Biochemist: The target is an oxidoreductase from Mycobacteriaceae, possibly a single domain: MEADATPESVPVEKLHSGDPITDCGQRYIVLESKALSDCVVLELESRVDHHLQVIEKSFPAGYQVDRAHHRIL

The starting nanobody, numbered sequentially, is: ELQLVESGGGLVQAGGSLTVSCAASGRTISEYTLGWSRQAPGKERELVAVILAAGVKLYADTVKGRFTISRDNAKNTLYLQMNSLKPEDTAMYYCAAEDYGDEVEVYWGQGTQVTVSG

Modelled complex:
Amino acid sequence: MEADATPESVPVEKLHSGDPITDCGQRYIVLESKALSDCVVLELESRVDHHLQVIEKSFPAGYQVDRAHHRIL
Amino acid sequence: ELQLVESGGGLVQAGGSLTVSCAASGRTISEYTLGWSRQAPGKERELVAVILAAGVKLYADTVKGRFTISRDNAKNTLYLQMNSLKPEDTAMYYCAAEDYGDEVEVYWGQGTQVTVSG
Repeated sequence: MEADATPESVPVEKLHSGDPITDCGQRYIVLESKALSDCVVLELESRVDHHLQVIEKSFPAGYQVDRAHHRIL
Repeated sequence: ELQLVESGGGLVQAGGSLTVSCAASGRTISEYTLGWSRQAPGKERELVAVILAAGVKLYADTVKGRFTISRDNAKNTLYLQMNSLKPEDTAMYYCAAEDYGDEVEVYWGQGTQVTVSG
């Protein structure tokens, strides 16, 4: 039986470095997370036109994203 | 097609150091999630270290402070520096690359044996 990456909806507070996520149709890998009192700030890597980009996004506490599993982690 | 070949394994005394290497060919490694896993006889394969494409490094708790993952994009090579080695570090060490683009692909090497005595 082949292992699949099965996404699950998780709050941003539960994300860890290395987690592959999808938000609003965009795929990212979490580089770092920082929880503040009412939000979580994520540093994310993504691909745009085959270019690696690093961006920062802030999310309200409890915001849900889809998390997949790494195949090599 | 990406190909990975590990080298640098061998026999080392407890408390010693060793660097294993993973030479990549066919594609450049700069855009991949890269990692080292290990498997000892009779045990499940376990993740040792990961370096993300953007350079963030992650380690298993059992190796933190002793092992360092690194890469040299110009040489297309991934490294694992292992210090303060213990007999429980004895295992076959595998490098891996995961392409997390439109089509998720995982490439594995054949492994290099590390044996820690003492």

Structural biologist: All structures and outcomes here come from computation rather than measurement.

Biochemist: In the first trial, do binder Leu52 to Ile and Ala54 to Pro, both in CDR2, help or hurt?

Structural biologist: They are predicted to hurt. Originally, Leu52 rests against target Ile29 and Leu31, while Ala54's backbone hydrogen-bonds to target Glu45. The variant cannot be placed reliably, and neither substitution can be blamed alone.

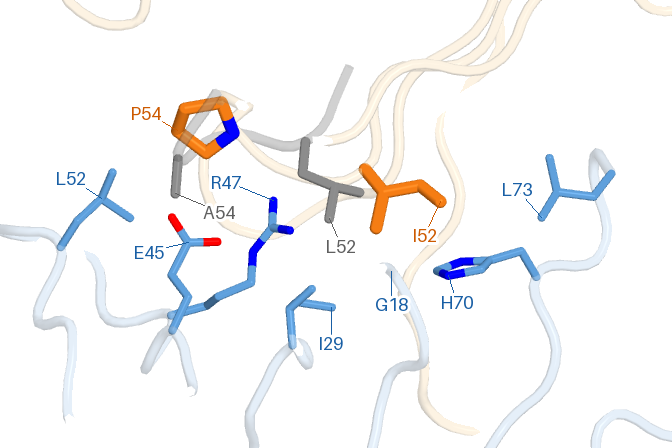
Leu52 to Ile and Ala54 to Pro, old side chains gray and new orange, with target residues including Ile29 and Glu45 in blue. In every panel, a dashed line is a polar contact in that particular model; the description keeps to bonds found in a majority of the models.

Biochemist: With Ala54 to Tyr alone, would the complex be more or less stable?

Structural biologist: Far less stable, by prediction. No dependable binding arrangement emerges. Alanine sits against target Leu31 and Glu45, where tyrosine may simply not fit.

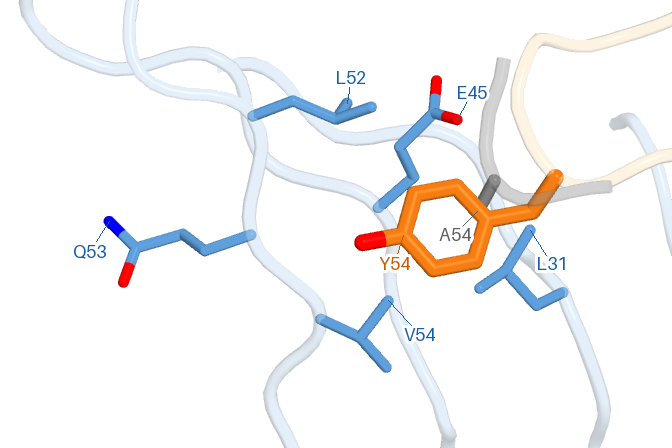
Ala54 to Tyr, with target Leu31, Glu45 and Leu52.

Biochemist: Does Asp99 to Leu, in CDR3, change the binder's hold?

Structural biologist: Yes, it is predicted to hold better, and becomes the current lead. Aspartate only grazes target Arg47, whereas leucine lies against it, perhaps suiting arginine's hydrocarbon stem. Binder Tyr100 also gains hydrogen bonds to target Thr22 and the Ile21 backbone.

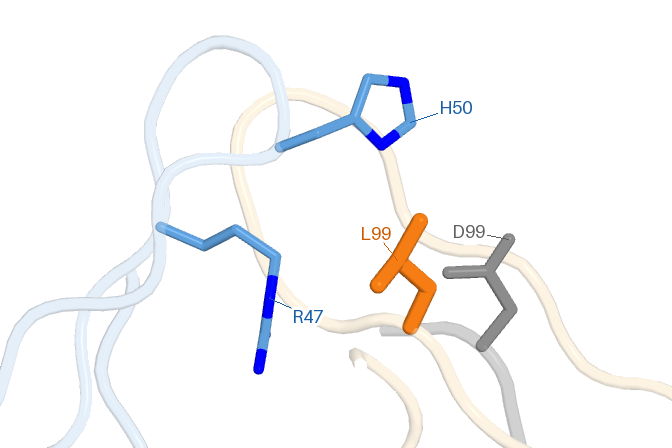
Asp99 to Leu, with target Arg47 and His50.

Biochemist: Does Leu58 to Gln, in CDR2, help or hurt?

Structural biologist: It hurts predicted binding. Leucine's contact with target Ser17 becomes a hydrogen bond to that residue's backbone. Losses elsewhere may outweigh this, including binder Glu31's salt bridge to target Arg47 and binder Leu52's contact with target Leu31.

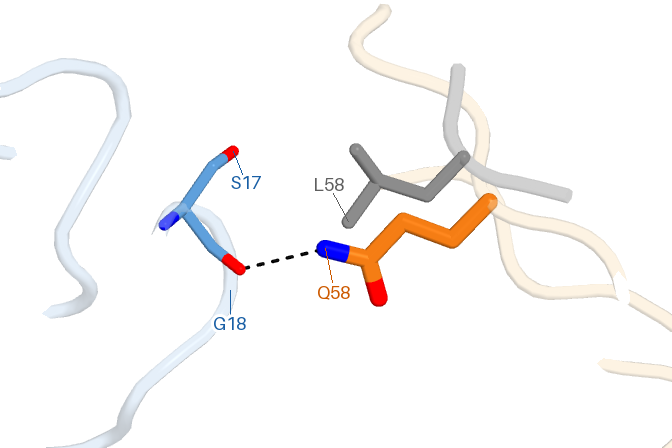
Leu58 to Gln, with target Ser17 and Gly18.

Biochemist: Would Ala54 to Pro, with Val104 to Asp in CDR3, make the complex more or less stable?

Structural biologist: About equally stable in the model, so neither is kept. Proline loses alanine's hydrogen bond but nestles among target Leu31, Glu45, Leu52 and Val54. Aspartate replaces valine's contact with target Arg27 by a salt bridge. Gains and losses may cancel.

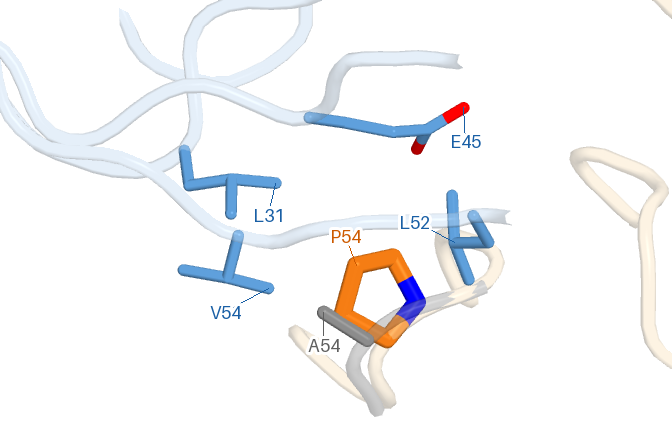
Ala54 to Pro, with target Leu31, Glu45, Leu52 and Val54.

Biochemist: With Glu31 to Asp, in CDR1, does the binder hold any differently?

Structural biologist: Not really, by prediction, and Glu31 stays. A backbone hydrogen bond to target Arg47 goes, but aspartate leans against that arginine and preserves the salt bridge.

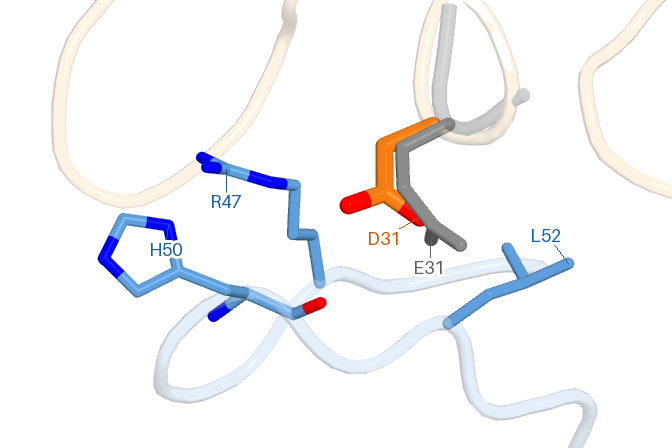
Glu31 to Asp, with target Arg47 and His50.

Biochemist: Does Thr33 to Trp, also in CDR1, help or hurt?

Structural biologist: It is predicted to hurt badly. Threonine touches target Leu73, and the variant has no trustworthy placement. The bulky indole probably lacks room.

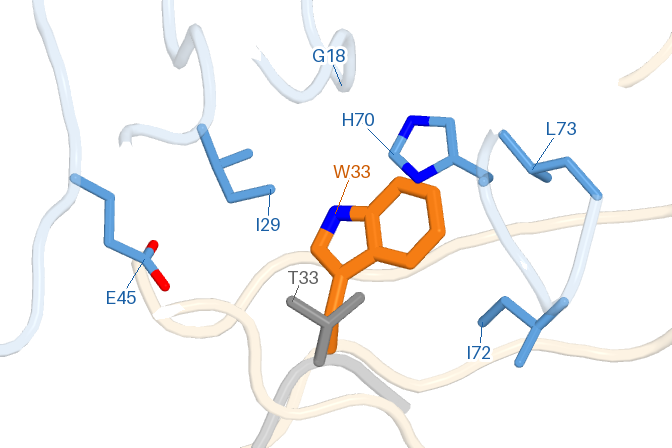
Thr33 to Trp, with target Ile72 and Leu73.

Biochemist: Would Glu103 to Asp and Val106 to Glu, in CDR3, raise or lower stability?

Structural biologist: Predicted stability rises, and both enter the current lead. Glu106 settles against target Ile72, which valine only brushed, while position 103 shifts its glancing contact from target Arg27 to His50. Binder Asp102 also loses a close approach to the like-charged target Asp49. Either substitution could be responsible.

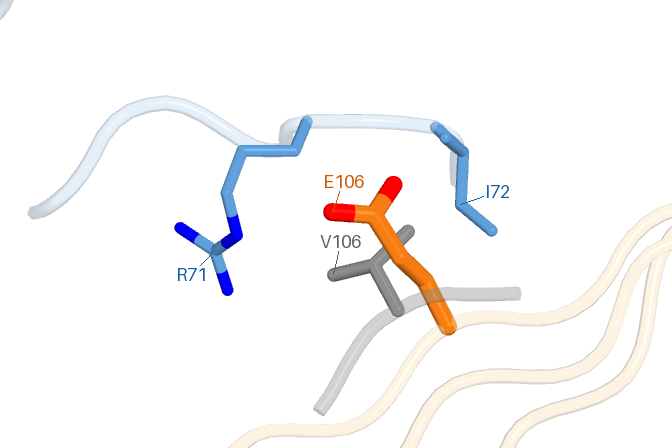
Val106 to Glu, with target Arg71 and Ile72.

Biochemist: If we swap Leu99 to Tyr, does the hold change?

Structural biologist: Yes, the predicted hold is far better, making this the current lead. Tyrosine keeps leucine's contact with target Arg47, extends to His50 and hydrogen-bonds to its backbone. Binder Arg27 and Glu31 now meet that histidine too. A long aromatic side chain with a polar tip seems to suit this loop.

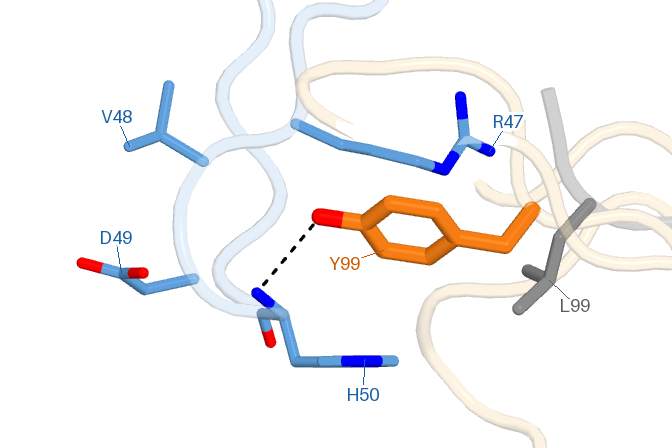
Leu99 to Tyr, with target Arg47 through His50.

Biochemist: Does Tyr99 to His help or hurt?

Structural biologist: It hurts greatly in the prediction. Histidine still lies against target Arg47 but loses His50, as do binder Arg27 and Glu105. The smaller ring apparently lacks the reach.

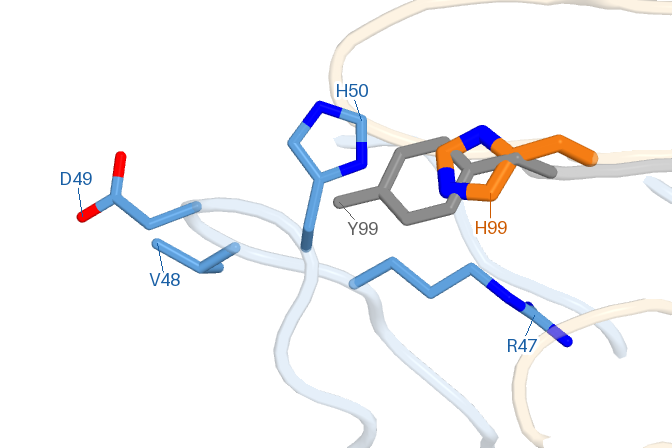
Tyr99 to His, with target Arg47 through His50.

Biochemist: With neighbouring Tyr100 to Glu, is the complex more or less stable?

Structural biologist: Far less stable, as modelled. Tyrosine covers target Pro20, Ile21, Arg27, Tyr28 and Ile29 and hydrogen-bonds to Thr22. Glutamate merely skims target Pro20, Arg47 and His70. A charged carboxylate is probably a poor replacement for a ring on this largely nonpolar strand surface.

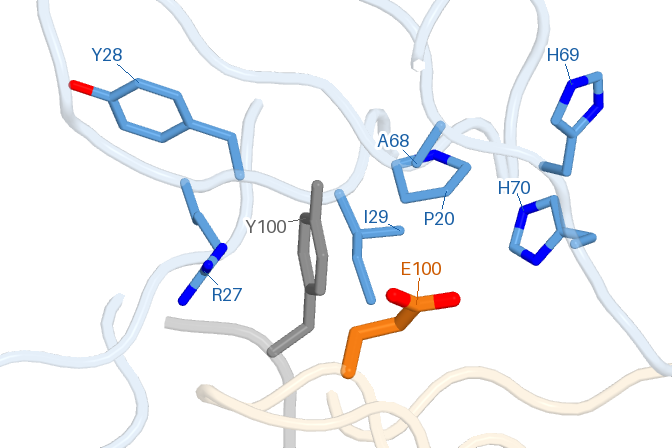
Tyr100 to Glu, with target Pro20, Arg27, Tyr28 and Ile29.

Biochemist: Does Glu105 to Ile, in CDR3, alter the hold?

Structural biologist: Not appreciably, by prediction, so Glu105 stays. Its hydrogen bond to target His50 disappears, and isoleucine finds no lasting partner. A new hydrogen bond from binder Glu98 to target His70 may compensate.

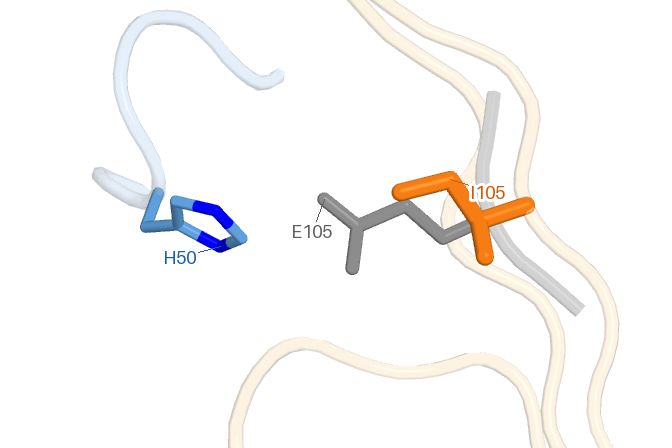
Glu105 to Ile, with target His50.

Biochemist: On the current lead, does Glu31 to Asp help or hurt?

Structural biologist: Neither, the prediction says, and it is not kept. Both residues touch and hydrogen-bond to target His50, and both bond through their backbone to target Arg47, so length seems unimportant here.

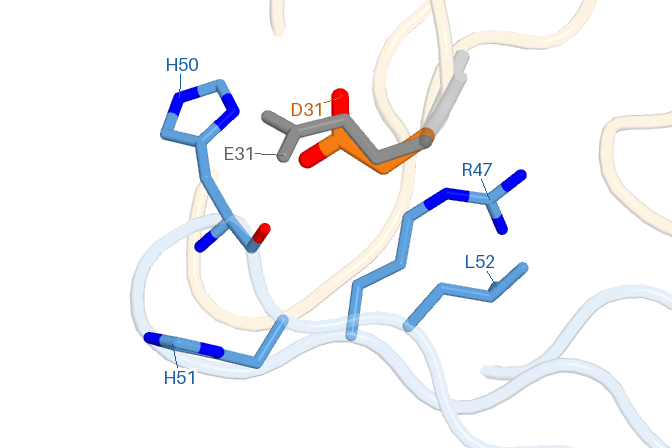
Glu31 to Asp, with target Arg47, His50 and Leu52.

Biochemist: Would Tyr99 to Arg with Gly101 to Gln make the complex more or less stable?

Structural biologist: It is expected to be far less stable. Arginine loses target His50 and hardly reaches Arg47, whose like charge may repel it. Gln101 keeps glycine's backbone hydrogen bond to target Arg27 and adds contacts with Arg47 and His50. Losing tyrosine is the likelier cause, though this pair cannot establish that.

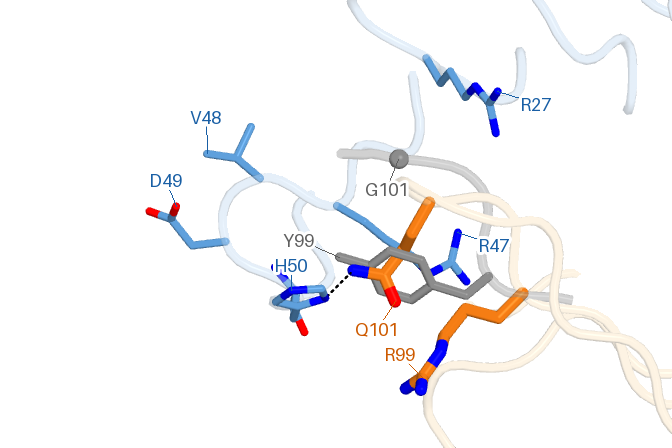
Tyr99 to Arg and Gly101 to Gln, with target Arg27, Arg47 and His50.

Biochemist: With Tyr99 to Thr, does the binder hold any differently?

Structural biologist: Yes, its predicted hold is far weaker. Threonine only brushes target Arg47, and positions 27, 31 and 99 of the binder all lose contact with target His50. Binder Glu31 regains its salt bridge to target Arg47, apparently too little compensation.

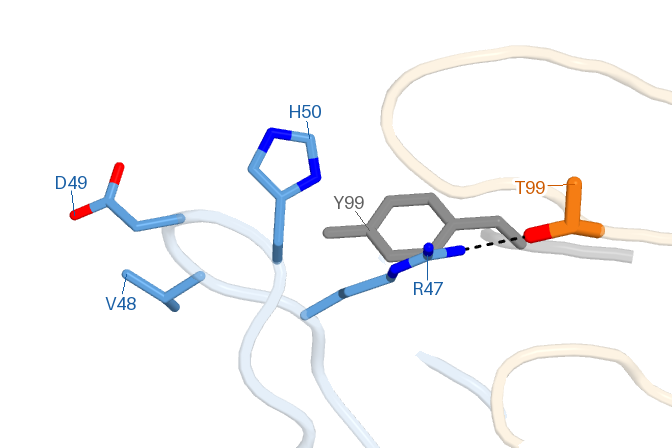
Tyr99 to Thr, with target Arg47 through His50.

Biochemist: Do Asp103 to Ser and Val104 to Thr help or hurt?

Structural biologist: Neither, as computed, so the current lead stands. Position 103 still only grazes target Arg27. Threonine, shaped much like valine, keeps the contact with that arginine but loses target Arg71.

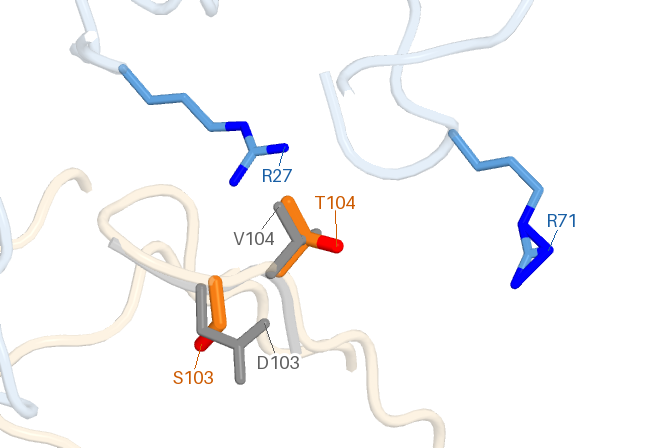
Asp103 to Ser and Val104 to Thr, with target Arg27 and Arg71.

Biochemist: Which design is best overall?

Structural biologist: The one carrying Asp99 to Tyr, Glu103 to Asp and Val106 to Glu, predicted to bind far better than the start: ELQLVESGGGLVQAGGSLTVSCAASGRTISEYTLGWSRQAPGKERELVAVILAAGVKLYADTVKGRFTISRDNAKNTLYLQMNSLKPEDTAMYYCAAEYYGDDVEEYWGQGTQVTVSG

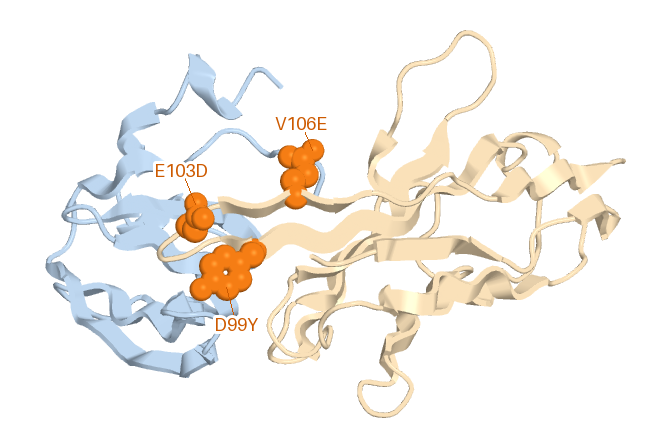
The final complex, target pale blue and binder pale orange, with side chains that differ from the start as orange spheres.

Biochemist: What does this target want from a binder?

Structural biologist: The predictions favor adjacent CDR3 tyrosines: Tyr99 spanning target Arg47 and His50, and Tyr100 covering the strands around target Pro20 and Ile29. They also favor Asp103 and Glu106 together, with Glu106 touching target Ile72 and forming a salt bridge to Arg71 in the final model.

Around these, they favor compact residues at binder positions 33 and 54, leucine at 58 and, less certainly, leucine at 52. Binder position 31 accepts either acidic side chain, and 103 to 105 tolerate the substitutions tried. They argue against bulky aromatics at 33 or 54, glutamine at 58, and exchanging either tyrosine for something shorter or charged.